The target is dihydrofolate reductase from Mycoplasmatota.

Target sequence: MIHAIWAMDINWMIGKDNILPWHYKEDLQYFKQMTKDKTVLMGEATYRSLKSYYKEKPLPFGKMFVANLIDTVYSDAECVTDVISFIKSYTDELWVIGGKIIYNLTLPYVDYLHITHVLNYHEGNVYFTPFKLSTYQLVEKKVLPGLIFATYKK

Starting minibinder sequence: NAKELIKKVKEQIKKVIKEAQKSPNSEELKELARELLKIVKELLEVIKSDPELYKIFTKSQRYEKPENIEMLAEMLISDN

Predicted structure:
């Protein structure tokens, strides 16, 4: 089963440059809980951002795949130079964790969407590419002050 | 009148945001969401019937799309 996980505000804003413009402790905890020890796929910008945040500590995922058009050696991850070919042939559980380009390439193959709806407007410049979320079935939600954790199934 | 409906949607969203922060599981929040849904459905009908408005709302990638607000309101109304 292929999963995608992200947070977005009411305008579907997902970032400002390479960082989130908000600091919701509950959303960070949700992301960590959902992705702990999971096999993940991410773009290089997301990988660098996470490495900068964790510094000397290992990232809290299981196997890591980093998408990069240039075949690159990472000390703790495997490089993926053709994301579409990779995701079409991948047979185990996989969690797509960003960024925008990787979500765009992988969305047609994702079975579950785990979206944190941030019930406010935040300043940013990276927006999730429009798609028809209404064609997905909401299978679970959890409501907190100003946040909804929603799981959608294809 | 699309301009009036857009203004009403924006004002109703502000009420939803405030209540969602204060009391996220309240019947007040659900009622505010039902009012939002009514207003946004009216806006969607006006957009569908006006080709110029339809172009404006379907081409913007950064603007709040009424369909997404409709879905948000429906999600807030529904039970787990």
């Amino acid at each position: 089963m292929i999963h995608a996980i992200w947070a977005m505000d009411i305008n579907w804003m997902i970032g400002k440059d390479n960082i989130l413009p908000w600091h919701y402790k509950e959303d960070l905890q949700y992301f960590k809980q959902m992705t702990k020890d999971k096999t993940v796929l991410m773009g290089e910008a997301t990988y660098r951002s996470l490495k900068s945040y964790y510094k000397e500590k290992p990232l809290p995922f299981g196997k890591m795949f980093v998408a990069n058009l240039i075949d690159t050696v990472y000390s703790d991850a495997e490089c993926v130079t053709d994301v579409i070919s990779f995701i079409k042939s991948y047979t185990d559980e996989l969690w797509v964790i960003g960024g925008k380009i990787i979500y765009n390439l992988t969305l047609p193959y994702v079975d579950y969407l785990h979206i944190t709806h941030v019930l406010n407007y935040h300043e940013g410049n990276v927006y999730f590419t429009p798609f028809k979320l209404s064609t997905y079935q909401l299978v679970e939600k959890k409501v907190l002050p100003g946040l909804i954790f929603a799981t959608y199934k294809k | 009148n699309a301009k009036e409906l857009i203004k009403k949607v924006k004002e109703q969203i502000k009420k939803v945001i405030k209540e969602a922060q204060k009391s996220p599981n309240s019947e007040e929040l659900k009622e505010l969401a039902r009012e939002l849904l009514k207003i946004v459905k009216e806006l969607l009908e006006v957009i569908k019937s006006d080709p110029e408005l339809y172009k404006i709302f379907t081409k913007s990638q950064r603007y709040e799309k009424p369909e997404n607000i409709e879905m948000l309101a429906e999600m807030l109304i529904s039970d787990n």

All structures and outcomes described here are computed predictions, and none has been measured in an experiment.

## Variant 1: R62→K

Binder R62 sits in a loop and rests against target Y127. Is predicted binding preserved, improved or reduced following R62→K?

It is preserved, and the starting sequence remains the working design. The lysine finds no lasting partner, and binder K65 loses its contact with target P130. Neither lost contact seems to contribute much.

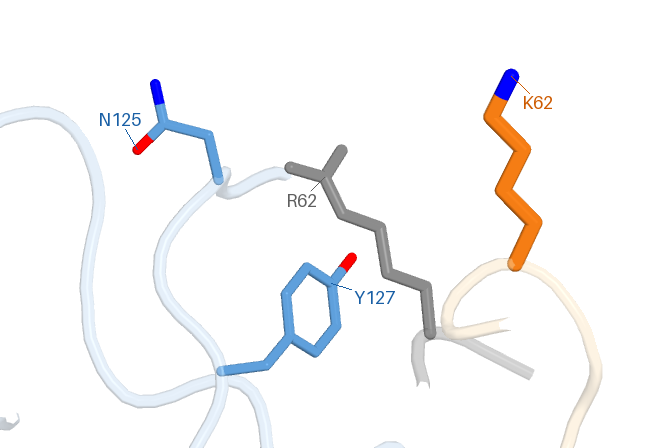
R62→K near target N125 and Y127, with the old side chain in gray, the new one in orange and target residues in blue. In every panel, a dashed line is a polar contact in that particular model; a bond that most other predictions lack is treated as absent in the text.

## Variant 2: A20→R

In helix 1, binder A20 forms a backbone-to-backbone hydrogen bond with target G146. Is A20→R likely to strengthen binding?

No, it is predicted to weaken it greatly, so alanine stays. The variant cannot be placed reliably on the target, which leaves no new contacts to interpret. Where two backbones approach this closely, there may be too little room for arginine.

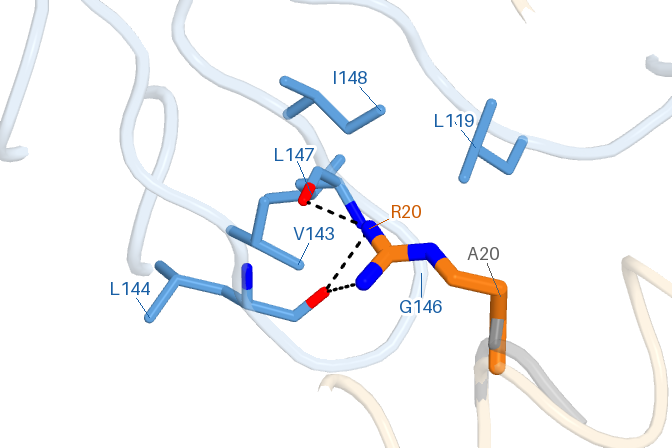
A20→R with target L119, V143, L144, G146 and I148.

## Variant 3: S78→V

Binder loop residue S78 makes a backbone hydrogen bond to target K141. How should S78→V rank against the working design?

The two are level in predicted binding, and serine is retained. Valine makes the same hydrogen bond. Because that bond uses the binder's main chain, the serine hydroxyl is probably dispensable.

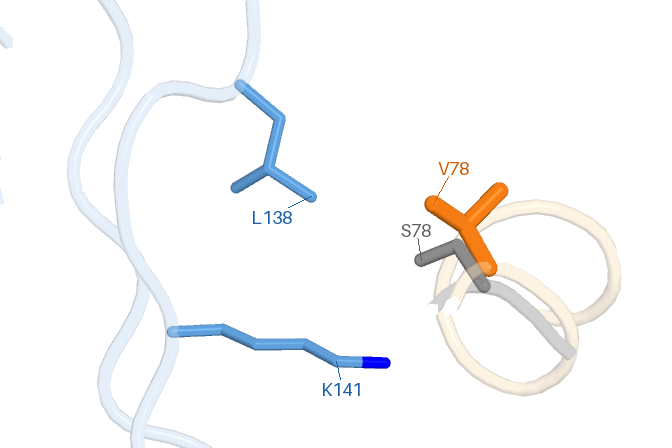
S78→V beside target L138 and K141.

## Variant 4: P24→M

Binder P24 lies in a loop against target L144 and P145. Is the P24→M variant predicted to bind more strongly?

No, it appears comparable and is set aside. Methionine keeps both partners and also reaches target L119, V143 and I148. Elsewhere, binder Q21 gains a hydrogen bond to the backbone of target L119, and binder E64 meets target N11. The contacts do not explain why this broader interface brings no advantage.

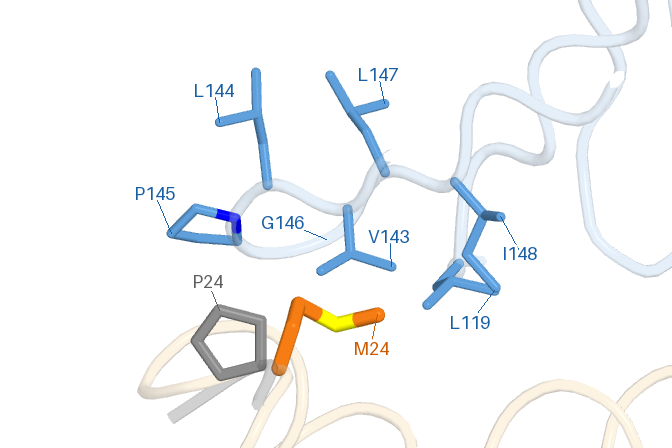
P24→M among target L119, V143, L144, P145 and I148.

## Variant 5: Q61→M

Binder Q61, in a loop, only grazes target P130. Does Q61→M preserve, improve or reduce binding?

It reduces predicted binding, so glutamine stays. Methionine just brushes target N11 and Y121, while binder I17 gains a contact with target L119. These changes offer no clear cause, though a position so loosely engaged with the target may prefer a polar side chain.

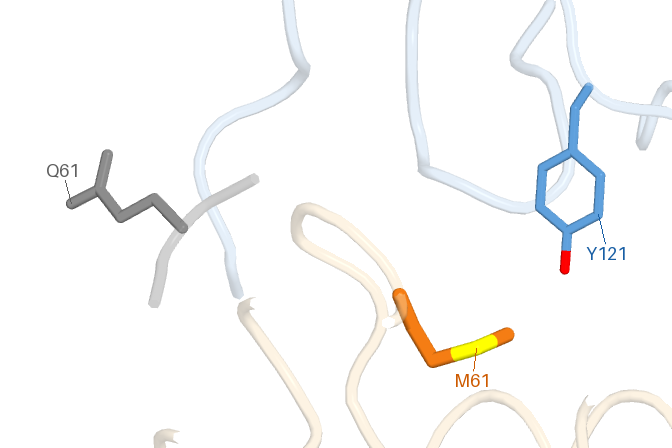
Q61→M near target Y121, with the old binder superimposed on the new pose.

## Variant 6: I13→K

Binder I13, in helix 1, leans on target Y121. Is I13→K likely to strengthen binding?

No, modelled binding is far weaker, and the edit is dropped. Lysine lies against target I10 instead, and the backbone hydrogen bond between binder A20 and target G146 disappears. A charge probably suits this hydrophobic patch poorly, and the disturbance seems to spread along the helix.

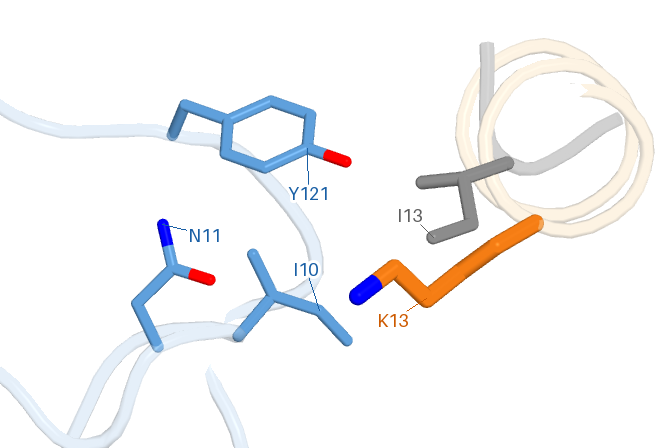
I13→K with target I10, N11 and Y121.

## Variant 7: I17→L

One turn along helix 1, binder I17 contacts target I10, N120 and Y121. Where should I17→L rank relative to the working design?

It comes out level in the predictions and is not adopted. Leucine keeps target I10 and Y121 and trades N120 for L119. Binder Q21 gains a hydrogen bond to the target L119 backbone, binder P24 reaches target V143, and binder K65 leaves target P130. A hydrophobic side chain of the same size apparently serves equally well despite its different branching.

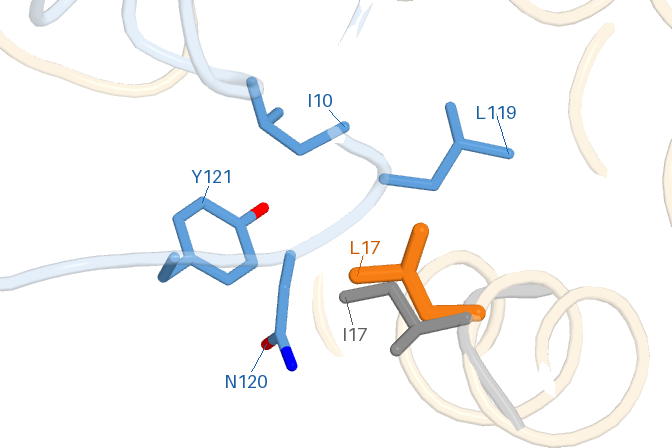
I17→L among target I10, L119, N120 and Y121.

## Variant 8: E64→I

Binder loop residue E64 makes only glancing contact with target N11 and Y121. Is the E64→I variant predicted to bind more strongly?

No, it looks much the same, and glutamate stays. Isoleucine has no consistent contact with the target, and binder K65 again parts from target P130. Extra hydrophobicity presumably offers little unless the side chain settles against something.

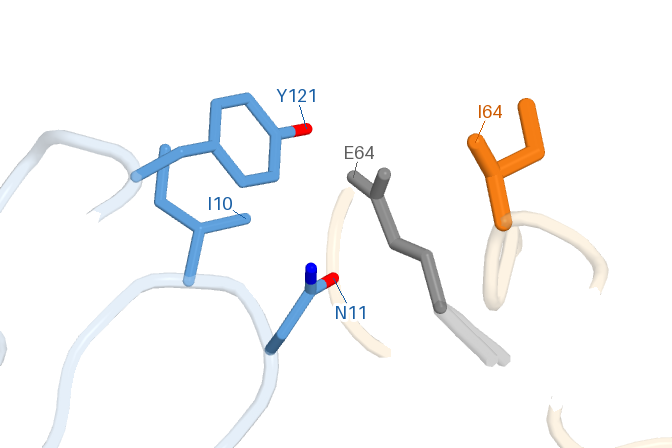
E64→I near target I10, N11 and Y121.

## Variant 9: L76→R

In helix 4, binder L76 sits against target I148. Is binding preserved, improved or reduced following L76→R?

Predicted binding is sharply reduced, so leucine is kept. No dependable arrangement of the complex emerges. A plausible reason is that a long, charged side chain is hard to accommodate beside the hydrophobic surface of this target strand.

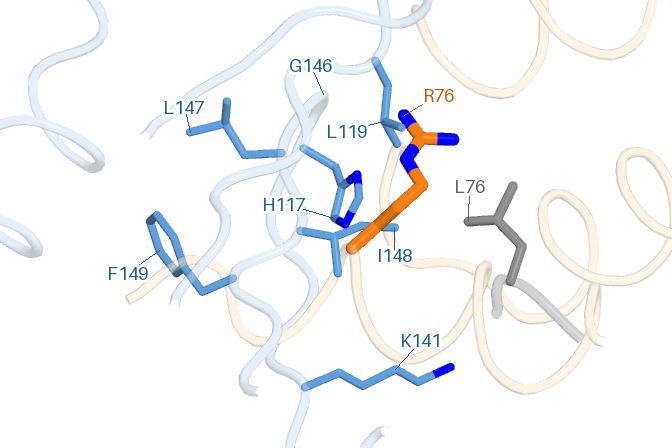
L76→R overlaid on the working design's pose, near target H117, L119, K141 and I148.

## Variant 10: R62→S

This edit puts a small polar residue at binder loop position 62, where arginine contacts target Y127. Is R62→S likely to strengthen binding?

No, it is predicted to be neutral, and the working design is unchanged. Serine, like lysine, makes no persistent target contact. With both the length and the charge gone at no apparent cost, this side chain looks peripheral to the interface.

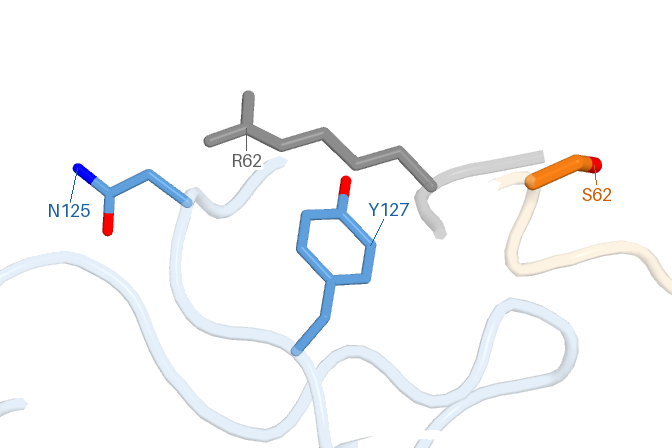
R62→S beside target N125 and Y127.

## Variant 11: N80→D

N80, the binder's C-terminal residue, rests on target K141. How should N80→D rank against the working design?

Its computed binding is about equal, so asparagine stays. Aspartate forms a salt bridge with target K141, while binder K65 loses target P130. A charge pair at a chain end may gain little, since it competes with water and restricts a mobile residue.

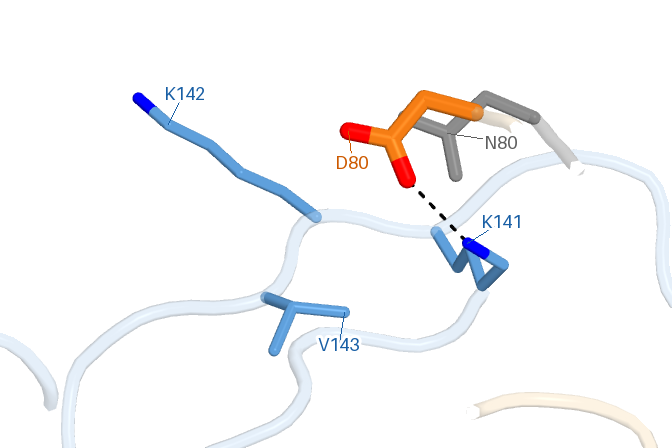
N80→D with target K141, K142 and V143.

## Variant 12: L72→R

Binder L72, in helix 4, nestles against target I10 and L119. Is the L72→R variant predicted to bind more strongly?

No, it is predicted to bind far more weakly and is discarded. Arginine merely skims target I10, W12, H117, L119 and I148. Binder I13, K65 and N68 lose their respective contacts with target Y121, P130 and W12.

There are gains too: binder I17 meets target L119, binder Q21 hydrogen-bonds to that residue's backbone, and binder P24 reaches target V143. The pattern suggests that a charge in this hydrophobic patch shifts the binder into a poorer fit.

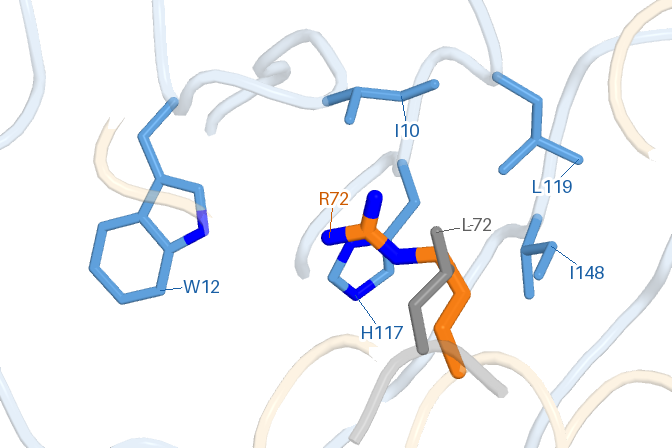
L72→R among target I10, W12, H117, L119 and I148.

## Variant 13: N25→H

Binder N25, in a loop, is only just in contact with target V143. Does N25→H preserve, improve or reduce binding?

It improves predicted binding, and this variant becomes the working design. Histidine lies against target V143 and hydrogen-bonds to its backbone. The ring probably suits this spot because it offers both a flat surface for the valine and a polar nitrogen for the main chain.

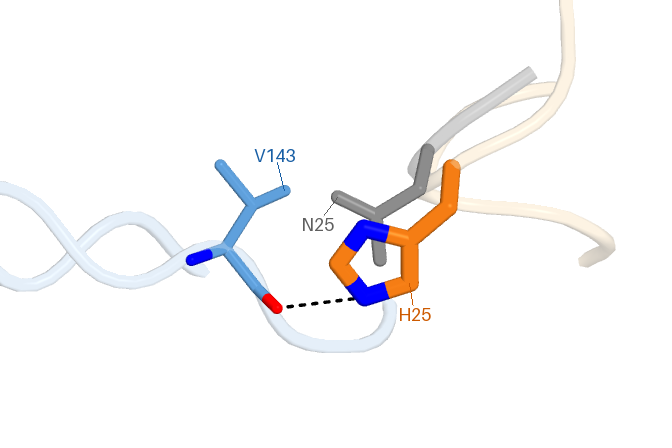
N25→H beside target V143.

## Variant 14: N80→E

In the working design, which now carries H25, the binder's terminal N80 only brushes target K141. Is N80→E likely to strengthen binding?

No, the expected effect is neutral, and the edit is left out. Glutamate also touches target K141 only lightly. Together with the aspartate variant, this suggests that a negative charge near that lysine is not enough to help.

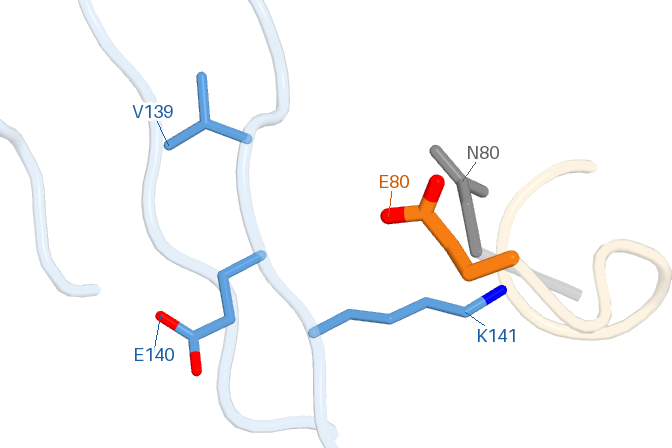
N80→E near target V139, E140 and K141.

## Variant 15: I13→R

Binder I13, in helix 1, now contacts both target I10 and Y121. Where should I13→R rank relative to the working design?

It falls far below in predicted binding, so isoleucine stays. Arginine rests on target Y121 and hydrogen-bonds to it, but loses target I10. Binder Q21 also gains a hydrogen bond to the target L119 backbone. Lysine fares similarly here, so the site probably favors a nonpolar side chain over a long cationic one, even with added hydrogen bonds.

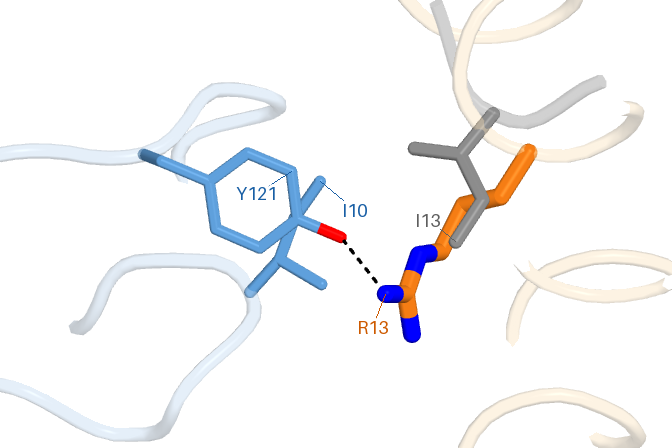
I13→R with target I10 and Y121.

## Variant 16: M75→E

Binder M75, in helix 4, lies across target H117, L138 and I148 and makes a backbone hydrogen bond to target K141. Is the M75→E variant predicted to bind more strongly?

No, its modelled binding is weaker, and methionine is retained. Glutamate keeps the backbone bond, hydrogen-bonds to target H117 and Y152, and rests against that tyrosine, but gives up target L138 and I148. The new bonds probably cannot repay the lost hydrophobic contact and the cost of taking a carboxylate out of water.

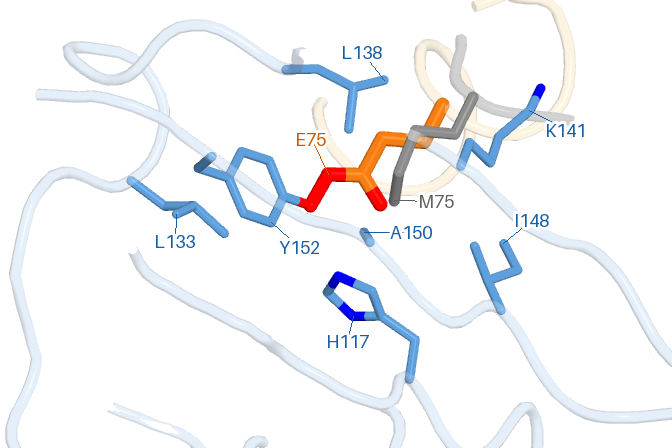
M75→E among target H117, L138, K141, I148 and Y152.

## Variant 17: M71→S

Binder M71, also in helix 4, leans on target L133. Is binding preserved, improved or reduced following M71→S?

Predicted binding is improved, and the edit joins the working design. Serine only grazes target L133 and S134. Further along, binder L76 exchanges its contact with target I148 for a backbone hydrogen bond to target K141, and binder N80 settles against target L138. The benefit may be indirect, with the smaller side chain letting helix 4 and the tail sit differently on the target's strands.

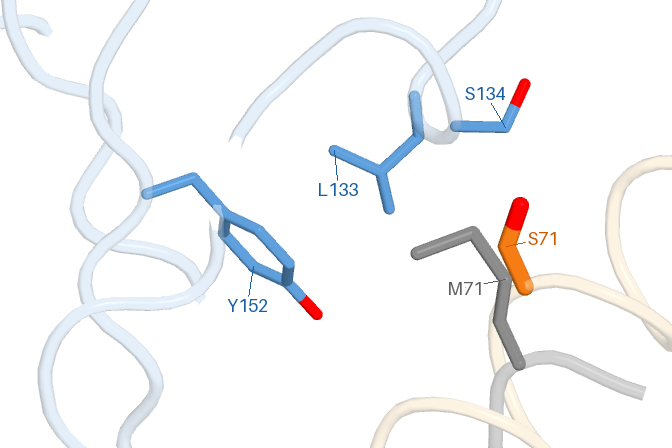
M71→S near target L133, S134 and Y152.

## The final design

The best design carries N25→H and M71→S. Its predicted binding is far better than that of the starting design, and its interface is modelled with confidence.

Final sequence: NAKELIKKVKEQIKKVIKEAQKSPHSEELKELARELLKIVKELLEVIKSDPELYKIFTKSQRYEKPENIESLAEMLISDN

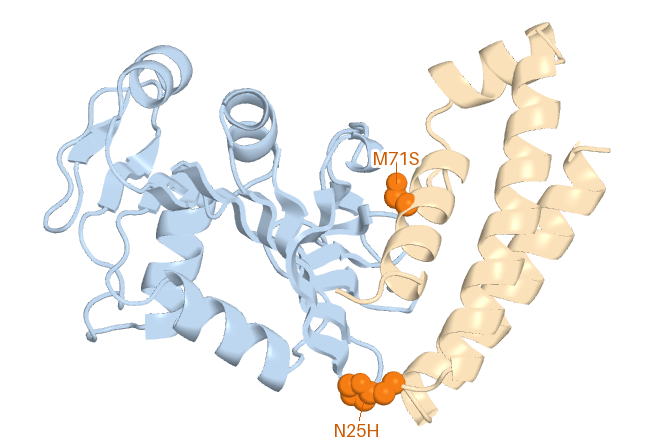
The whole final complex, with the target in pale blue, the binder in pale orange and the side chains from N25→H and M71→S as orange spheres.

## What this target wants from a binder

The predictions favor hydrophobic side chains from helices 1 and 4 at the heart of the interface. Binder I13, I17 and L72 cover the patch around target I10 and Y121, with leucine also acceptable at position 17. Binder M75 spans target H117, L138 and I148. Backbone hydrogen bonds add to this, joining the small binder A20 to target G146, and binder M75, L76 and S78 to target K141.

Around these contacts, the predictions favor histidine at binder position 25 and serine over methionine at 71. Binder H25 still lies against target V143 in the final complex, although its hydrogen bond is no longer seen. The edits tried at binder positions 24, 62, 64, 78 and 80 make little predicted difference, even when they add contacts or a salt bridge.

The main thing to avoid is charge in the nonpolar sites. Arginine at binder position 13, 20, 72 or 76, or lysine at 13, carries a large predicted penalty. Glutamate at 75 is also disfavored, as is methionine at 61, for less clear reasons.